The starting design is an 87-residue helical minibinder that lays its third helix across strands of the target, a fibronectin type-III domain-containing protein from Entelegynae.

Target sequence: MNNSQLFKGLVTSFADPFVVGVPGEPHSCQVTNRTSDCIYLDCESGEDGGLQQIFQLEVMSTDSDKFIANLTSRSSPNFIVCSLPPKESFILVVYAVNSKGRSKQVALHSSTLAGPAKEKGMFKSYDLIFFI

Starting binder sequence: MNVEAIFEDKVAEFLQAKEEALKSGKVKTPEQAIAFLREEVKKFDKDYKEIRKQASSEEEKEALDKYHRIFRGFAKVAIREIERLAQ

Modelled complex:
């Protein structure tokens, strides 16, 4: 092995700590509270990929089939999304982002409660996560 | 009719079909994954229509409609993610 190949190996070895990737996806996501106009989502962060990461939440109404909210959290994958229509179902899409890109997404279903009158015949919220 | 149990059974059938498609190598590319999801949505739509005819109350029909929209919502965001990853 000559000095050129040895130095390349040493340079590669010292550079490996600076080779970074996209974040790991948030996990263990749970809807921890619901009101008539808010949904509270709490997740655990994944690996940051060696770079500072932020978290995004996208909210799609299943009733209108439209994305109605997009929130950023700079510290943790915990969100309070408000100003939602009552008695409506949503898909919550959460992922982490760093300068290399974004993680895989995690998707959950949740719904808002009925208005000031208590919800009658409320169905259980099932957190269905479809992975690709 | 127990609408929640019906929906849970249909989701379980979908997850089993997904697992088999991936394990068998039937789905390998983004294009194949999208085609798989679209076909599963068509199957779900057909089942939903048949089951809805059997519903005996407006409450049952409303619950079926809600679960149908939820399933299609998950499929939509999954297809979008596959398209993003293929870019």
């Amino acid at each position: 092995m000559n000095n050129s190949q040895l130095f390349k190996g040493l340079v590669t070895s010292f550079a490996d700590p600076f080779v970074v990737g996209v974040p790991g996806e948030p996990h263990s996501c749970q809807v921890t509270n619901r009101t008539s106009d808010c949904i509270y989502l709490d997740c655990e962060s994944g690996e940051d990929g060696g770079l500072q990461q932020i978290f995004q939440l996208e909210v799609m109404s299943t009733d209108s089939d439209k994305f109605i909210a997009n929130l950023t959290s700079r510290s943790s994958p915990n969100f309070i999304v408000c100003s939602l229509p009552p008695k409506e179902s949503f898909i919550l899409v959460v992922y982490a982002v760093n300068s290399k890109g974004r993680s895989k997404q995690v998707a959950l279903h949740s719904s808002t409660l009925a208005g000031p009158a208590k919800e009658k015949g409320m169905f259980k919220s099932y957190d269905l996560i479809f992975f690709i | 009719m127990n609408v929640e149990a019906i929906f849970e059974d249909k989701v379980a059938e979908f997850l089993q079909a997904k697992e088999e498609a991936l394990k068998s190598g039937k789905v390998k590319t983004p294009e194949q994954a999208i085609a798989f999801l679209r076909e599963e949505v068509k199957k779900f739509d057909k089942d939903y229509k048949e089951i809805r005819k059997q519903a005996s109350s407006e409450e049952e029909k409303e619950a079926l409609d809600k679960y149908h929209r939820i399933f299609r919502g998950f499929a939509k965001v999954a297809i979008r993610e596959i398209e993003r990853l293929a870019q």

Binder F74 rests against target I91, A107, L108 and H109, and binder V77 against target M60, F67, I91 and V93. Around this largely nonpolar center, binder R69, K76, R80 and E81 form salt bridges with target D63, D65, E58 and R102, respectively. Helix 1 meets Y126 and L128 in the target's C-terminal tail.

All structures are computed, and every effect comes from comparing predicted interfaces, with nothing measured. Each step modifies the current lead, initially the starting design, and only steps that improve on it carry forward.

Step 1 makes the replacements E4D, K18R and R80N, and predicted binding is greatly reduced. The shorter D4 loses the hydrogen bond to target Y126, and R18 finds no lasting partner. Neutral N80 gives up the salt bridge to target E58 and only grazes F67. The binder also shifts, and its F7 and V11 leave target L128.

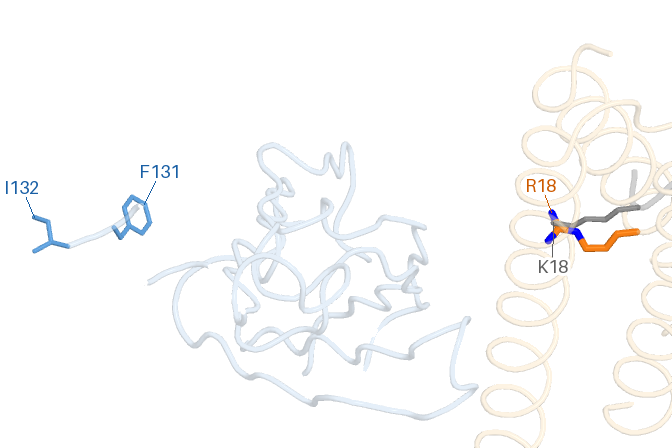
K18R is shown near target F131 and I132, with the old side chain gray, the new one orange and target residues blue. The close-ups each come from a single predicted structure, whose polar contacts are dashed; only those that persist from model to model count as bonds in the text.

Step 2 combines E4R, V11Q, K76E and R80E, and the variant is predicted to bind far more weakly. It has no reliable placement, so its contacts are unknown. Binder K76 and R80 pair with target D65 and E58 in the current lead, and reversing their charges probably turns attraction into repulsion. V11Q also makes a nonpolar contact with target L128 polar.

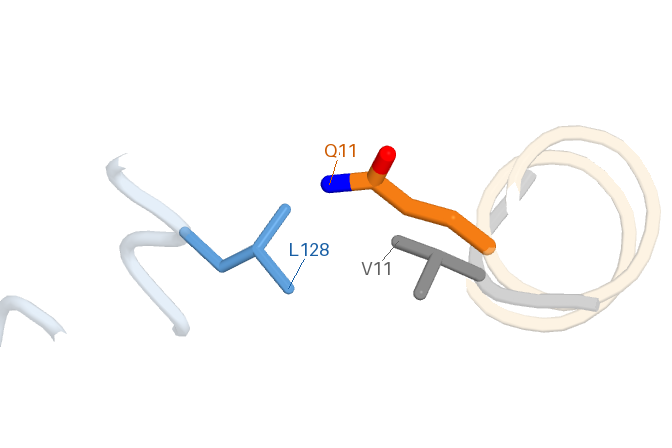
V11Q is overlaid on the earlier design's pose beside target L128.

With V77S, R80I, E81S and R84Y in step 3, the modelled interaction gets much weaker. No dependable complex emerges. Serine is likely too small and polar for the hydrophobic patch under binder V77, and neither I80 nor S81 has the charge to pair with target E58 or R102.

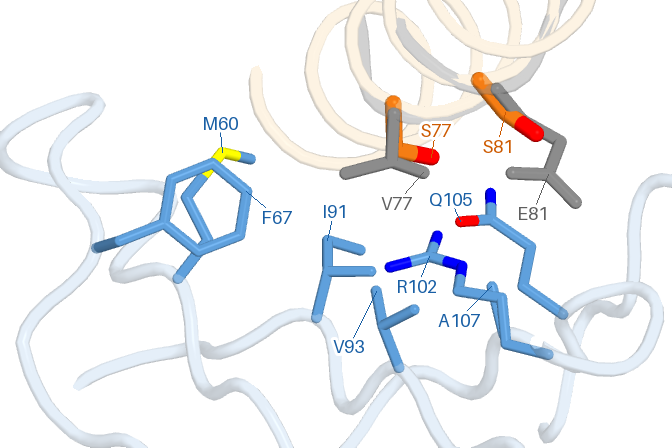
V77S and E81S are superimposed on the earlier pose among target M60, F67, I91, V93 and R102.

Step 4 introduces L15K in helix 1 and H68L in helix 3, and predicted binding is improved. Neither position holds a steady contact with the target before or after. Elsewhere, binder K18 gains a hydrogen bond to the backbone of target F130, while binder R69 stops packing against D63. The benefit may be indirect. This variant becomes the current lead.

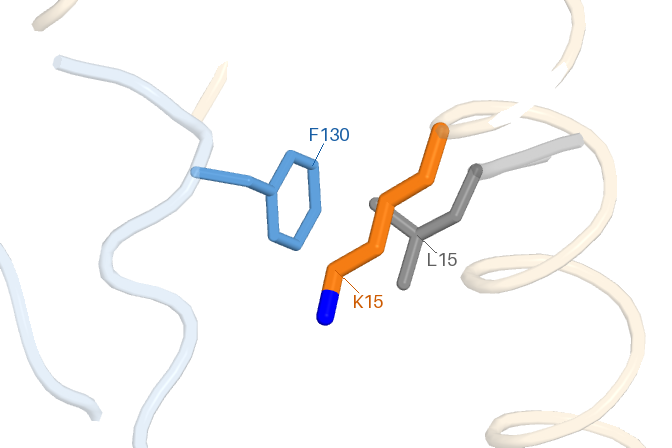
L15K is shown with target F130.

Step 5 tries G73A, V77I and E81Q, which together are predicted to impair binding severely. A73 adds packing against target M60 and T62, but I77 loses target F67 and the backbone hydrogen bond to Q105. Q81 stays against target Q105 without bridging to R102. The lost charge and extra bulk at the center may both matter.

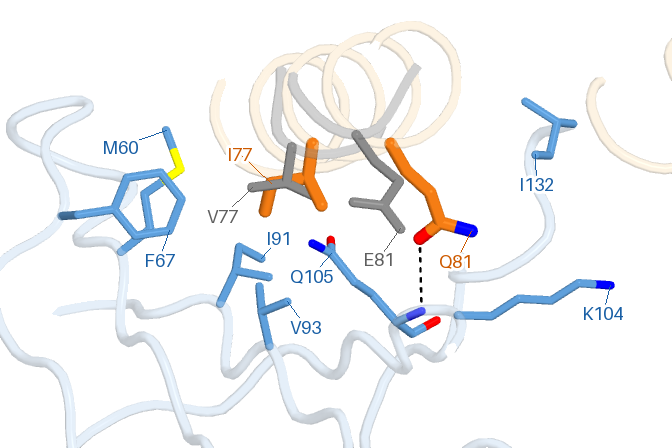
V77I and E81Q appear among target M60, F67, I91, V93 and Q105.

The step 6 variant, E8W with A75F, is predicted to bind worse. W8 lies against target Y126 just as glutamate does, and F75 newly reaches target I129, while binder F14 loses target F130. The large rings seem to rearrange contacts with the tail to no advantage.

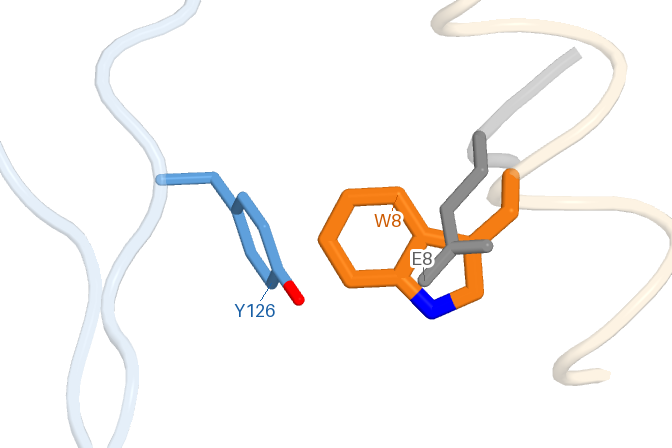
E8W is shown beside target Y126.

In step 7, V11M, K18R, I70V and V77R sharply reduce predicted binding. The binder cannot be placed with confidence. V77R is the leading suspect, since it would push a long, charged side chain into the nonpolar patch around target M60 and V93, though the milder replacements may contribute.

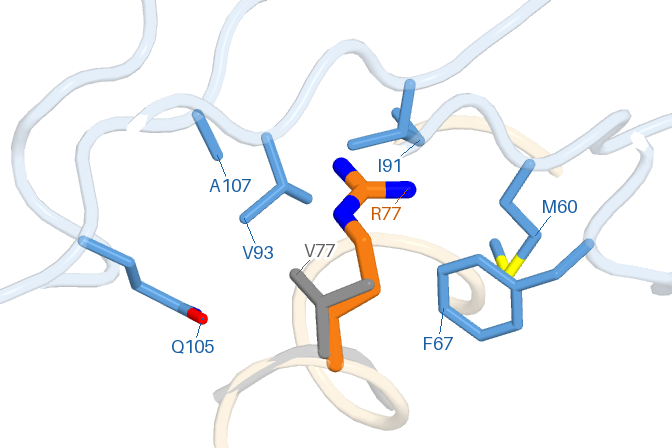
V77R is laid over the earlier pose near target M60, F67, I91 and V93.

Step 8 brings F74A, E81R and L85Y, and the modelled interaction gets far weaker. The docking is uncertain, leaving only the old contacts as a guide. F74A removes the ring that covers target I91 and A107 through H109, and E81R would face target R102 with a like charge.

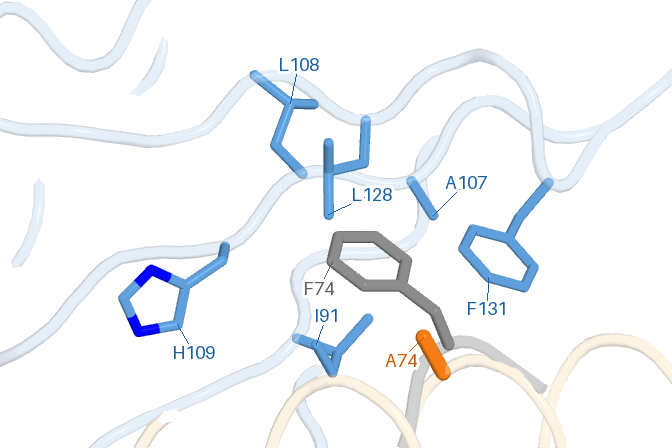
F74A is overlaid on the earlier pose by target I91, A107, L108 and H109.

Step 9 pairs E8I with E81K, and the design is predicted to bind more weakly. I8 lets go of target Y126. K81 still touches target Q105 and I132 but cannot pair with R102, and binder V77 loses its hold on target M60, I91 and Q105. A new salt bridge from binder R84 to target E58 apparently does not compensate.

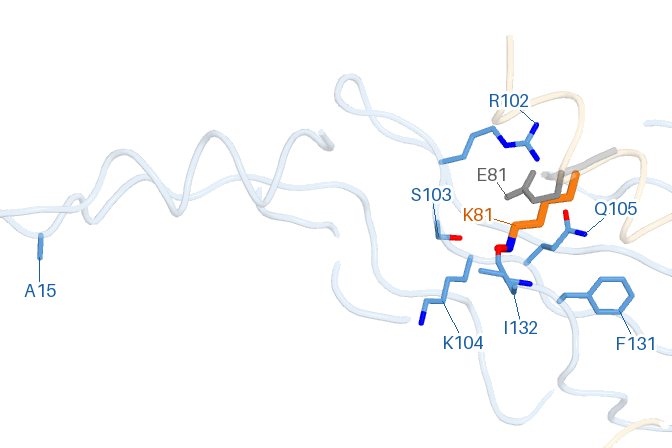
E81K is shown with target R102, Q105 and I132.

After F74Q and E81D in step 10, predicted binding is much reduced. There is no trustworthy bound arrangement. Glutamine lacks the broad nonpolar face of binder F74, and aspartate, although still acidic, may be too short to reach target R102.

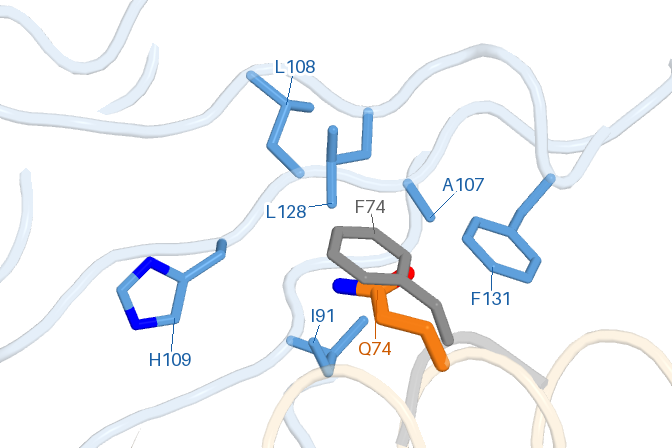
F74Q is superimposed on the earlier pose next to target I91, L108 and H109.

Step 11 applies A33M, F71Y and F74Q, and the result is predicted to bind far worse. Its position on the target is unresolved. In the current lead, binder A33 touches target F14 and binder F71 has no steady partner. F74Q recurs here with E81 intact, which strengthens suspicion of the lost ring without isolating it.

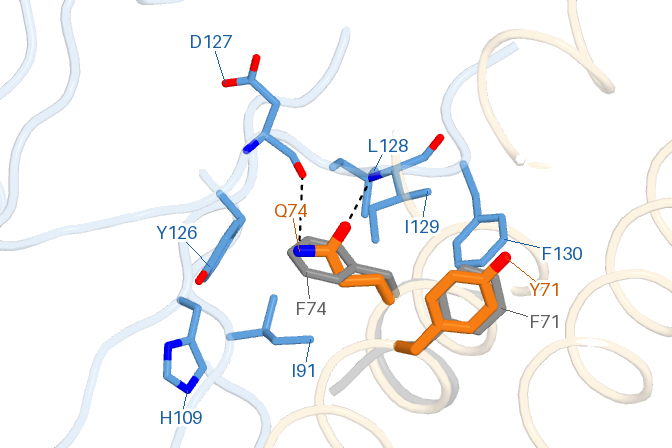
F74Q and F71Y are shown with target I91, H109 and Y126 through F130.

F74N and A78Y, in step 12, are predicted to impair binding greatly. Again no convincing complex forms. Small, polar asparagine is probably a poor match for the surface around target I91, and tyrosine may crowd the spot where binder A78 meets target F131.

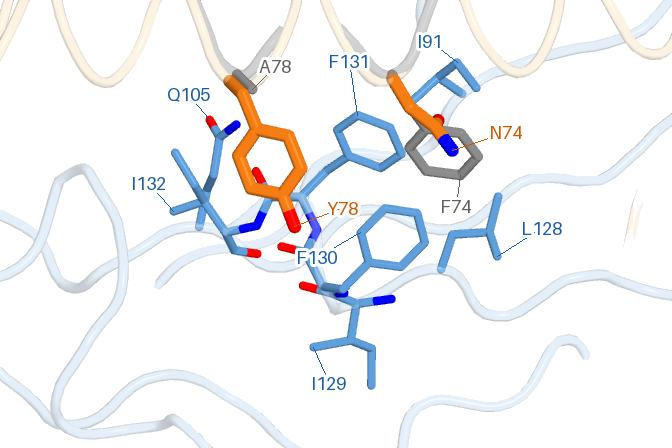
F74N and A78Y are mapped onto the earlier pose near target I91, Q105 and F131.

Step 13 makes K15Y and F74K, and the modelled interaction becomes much weaker. The variant has no well-defined placement. Binder K15 makes no regular target contact, so the likelier cause is the exchange of a well-packed ring at position 74 for a flexible, charged chain.

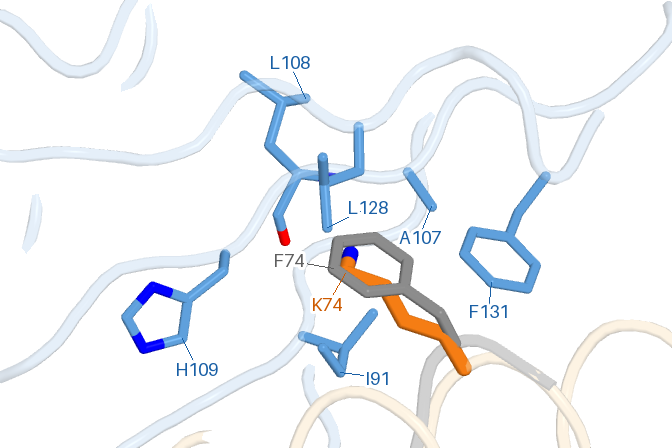
F74K is set on the earlier pose beside target I91, A107, L108 and H109.

With Y48R, K66R and Y67N in step 14, the design is predicted to bind more tightly. Position 48, in helix 2, stays out of the interface. Binder K66 brushes target K87 and S89, whereas R66 brushes only S89, and N67 drops a faint contact with target Y126. These small differences do not explain the gain. All three replacements join the current lead.

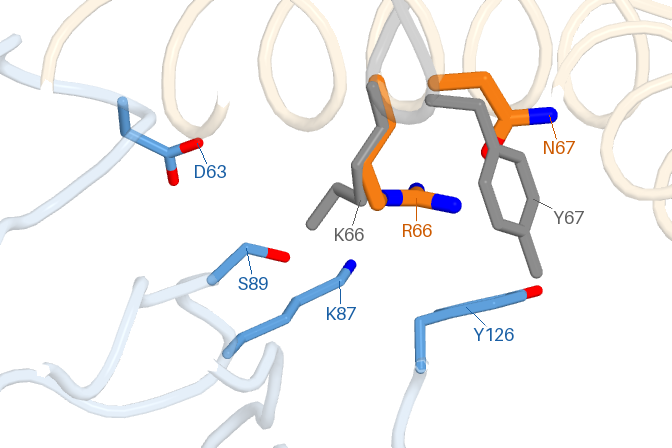
K66R and Y67N appear with target D63, K87, S89 and Y126.

Step 15 combines V11T and Q16K with the reversions R48Y and R66K, and predicted binding is reduced. The more polar T11 loses valine's packing against target I129. Positions 16 and 48 remain out of contact, and K66 still skims target S89. Either the lost packing or the partial undoing of step 14 could be responsible.

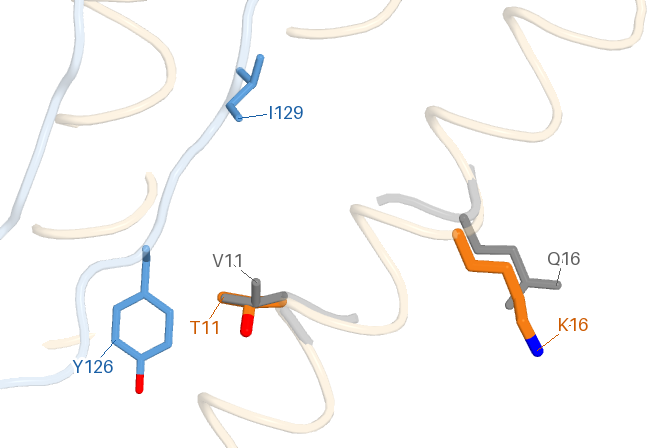
V11T and Q16K are shown with target Y126 and I129.

Step 16 tests F71V, R80Y and R84Q, giving a design predicted to bind far more weakly. The smaller V71 loses target F130. Y80 keeps target F67 but forfeits the salt bridge to E58, and Q84 hardly reaches target R102. The binder shifts, and its E81 no longer pairs with R102. Removing arginines near a target arginine might look helpful, but any relief from repulsion seems outweighed.

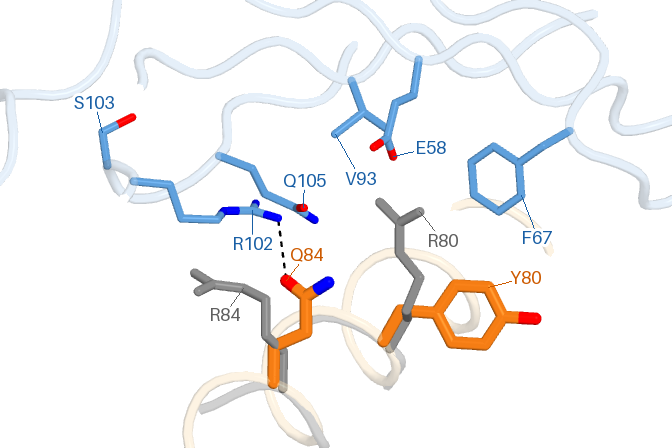
R80Y and R84Q are drawn with target E58, F67, R102 and Q105.

In step 17, F7Y, K18Y, E83K and L85V are predicted to improve binding. Y7 gives up packing on target Y126, Y18 loses a hydrogen bond to the backbone of target F131, and binder F14 leaves target F130. Positions 83 and 85 have no stable target contact either way. The contacts offer no explanation for the gain, and the variant becomes the current lead.

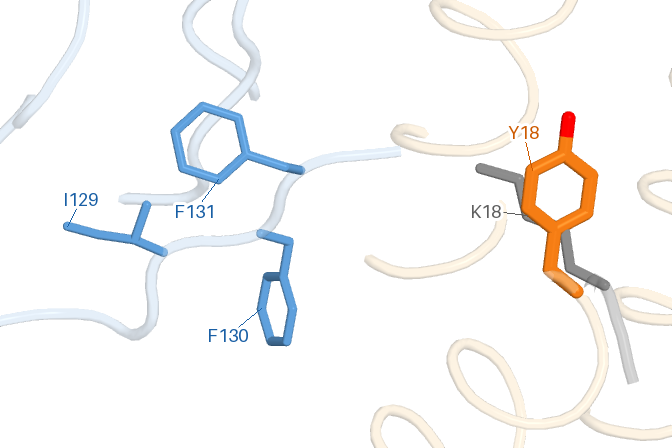
K18Y is shown with target I129, F130 and F131.

Step 18 introduces Y7H, L37H, K76N and E81K, and predicted binding is greatly reduced. H7 picks up target Y126 and H37 stays off the interface, but N76 loses target M60 and D65 entirely. In a shifted pose, K81 sits near the like charge of target R102 and pairs with E58, which binder R80 releases. The altered charges plausibly pull helix 3 out of alignment.

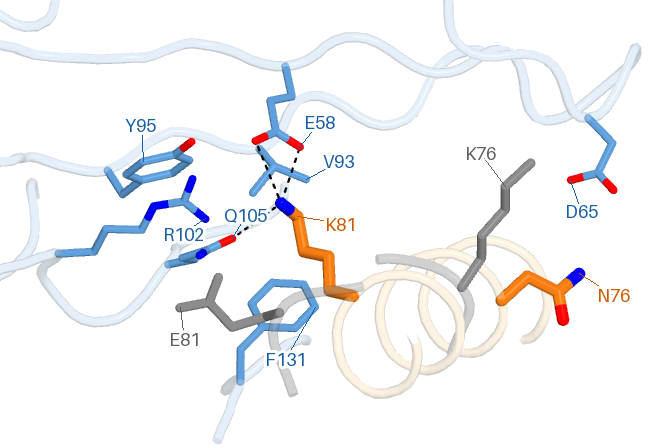
E81K and K76N appear with target E58, D65, V93, R102 and Q105.

The best design overall comes from step 17 and is predicted to bind far better than the start. It carries F7Y, L15K, K18Y, Y48R, K66R, Y67N, H68L, E83K and L85V, and its interface is modelled with confidence.

Final binder sequence: MNVEAIYEDKVAEFKQAYEEALKSGKVKTPEQAIAFLREEVKKFDKDRKEIRKQASSEEEKEALDRNLRIFRGFAKVAIREIKRVAQ

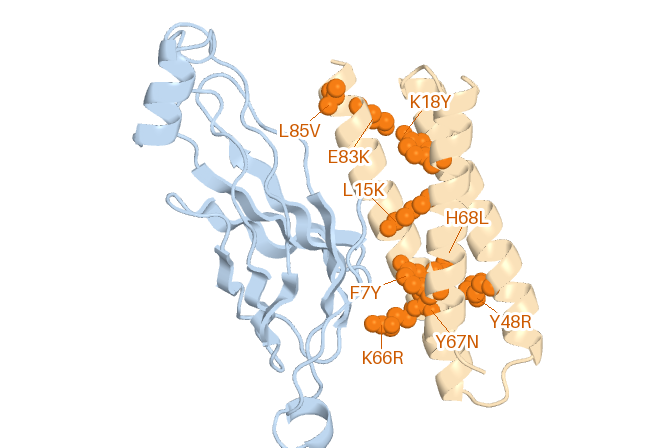
The final complex shows the target in pale blue and the binder in pale orange, with side chains that differ from the start as orange spheres.

For this target, the predictions favor a helix with a nonpolar center and matched charges around it. The center calls for an aromatic ring at binder position 74, over target I91 and A107 through H109, and a compact hydrophobic residue at 77, against target M60, F67, I91 and V93. Binder I70 adds packing on target H109. The rim calls for positive side chains at 69, 76 and 80, facing target D63, D65 and E58, and glutamate at 81, facing target R102, which binder R84 also touches. The case for R69 rests on its contacts alone.

The predictions disfavor small, polar or charged substitutes for F74 and V77, and neutralized or reversed charges at 76, 80 and 81, although every replacement comes in a group and individual effects are inferred. Contacts with the target's tail vary and appear less essential. Every predicted gain leaves the main contact residues of helix 3 intact and changes positions at or beyond the edge of the interface.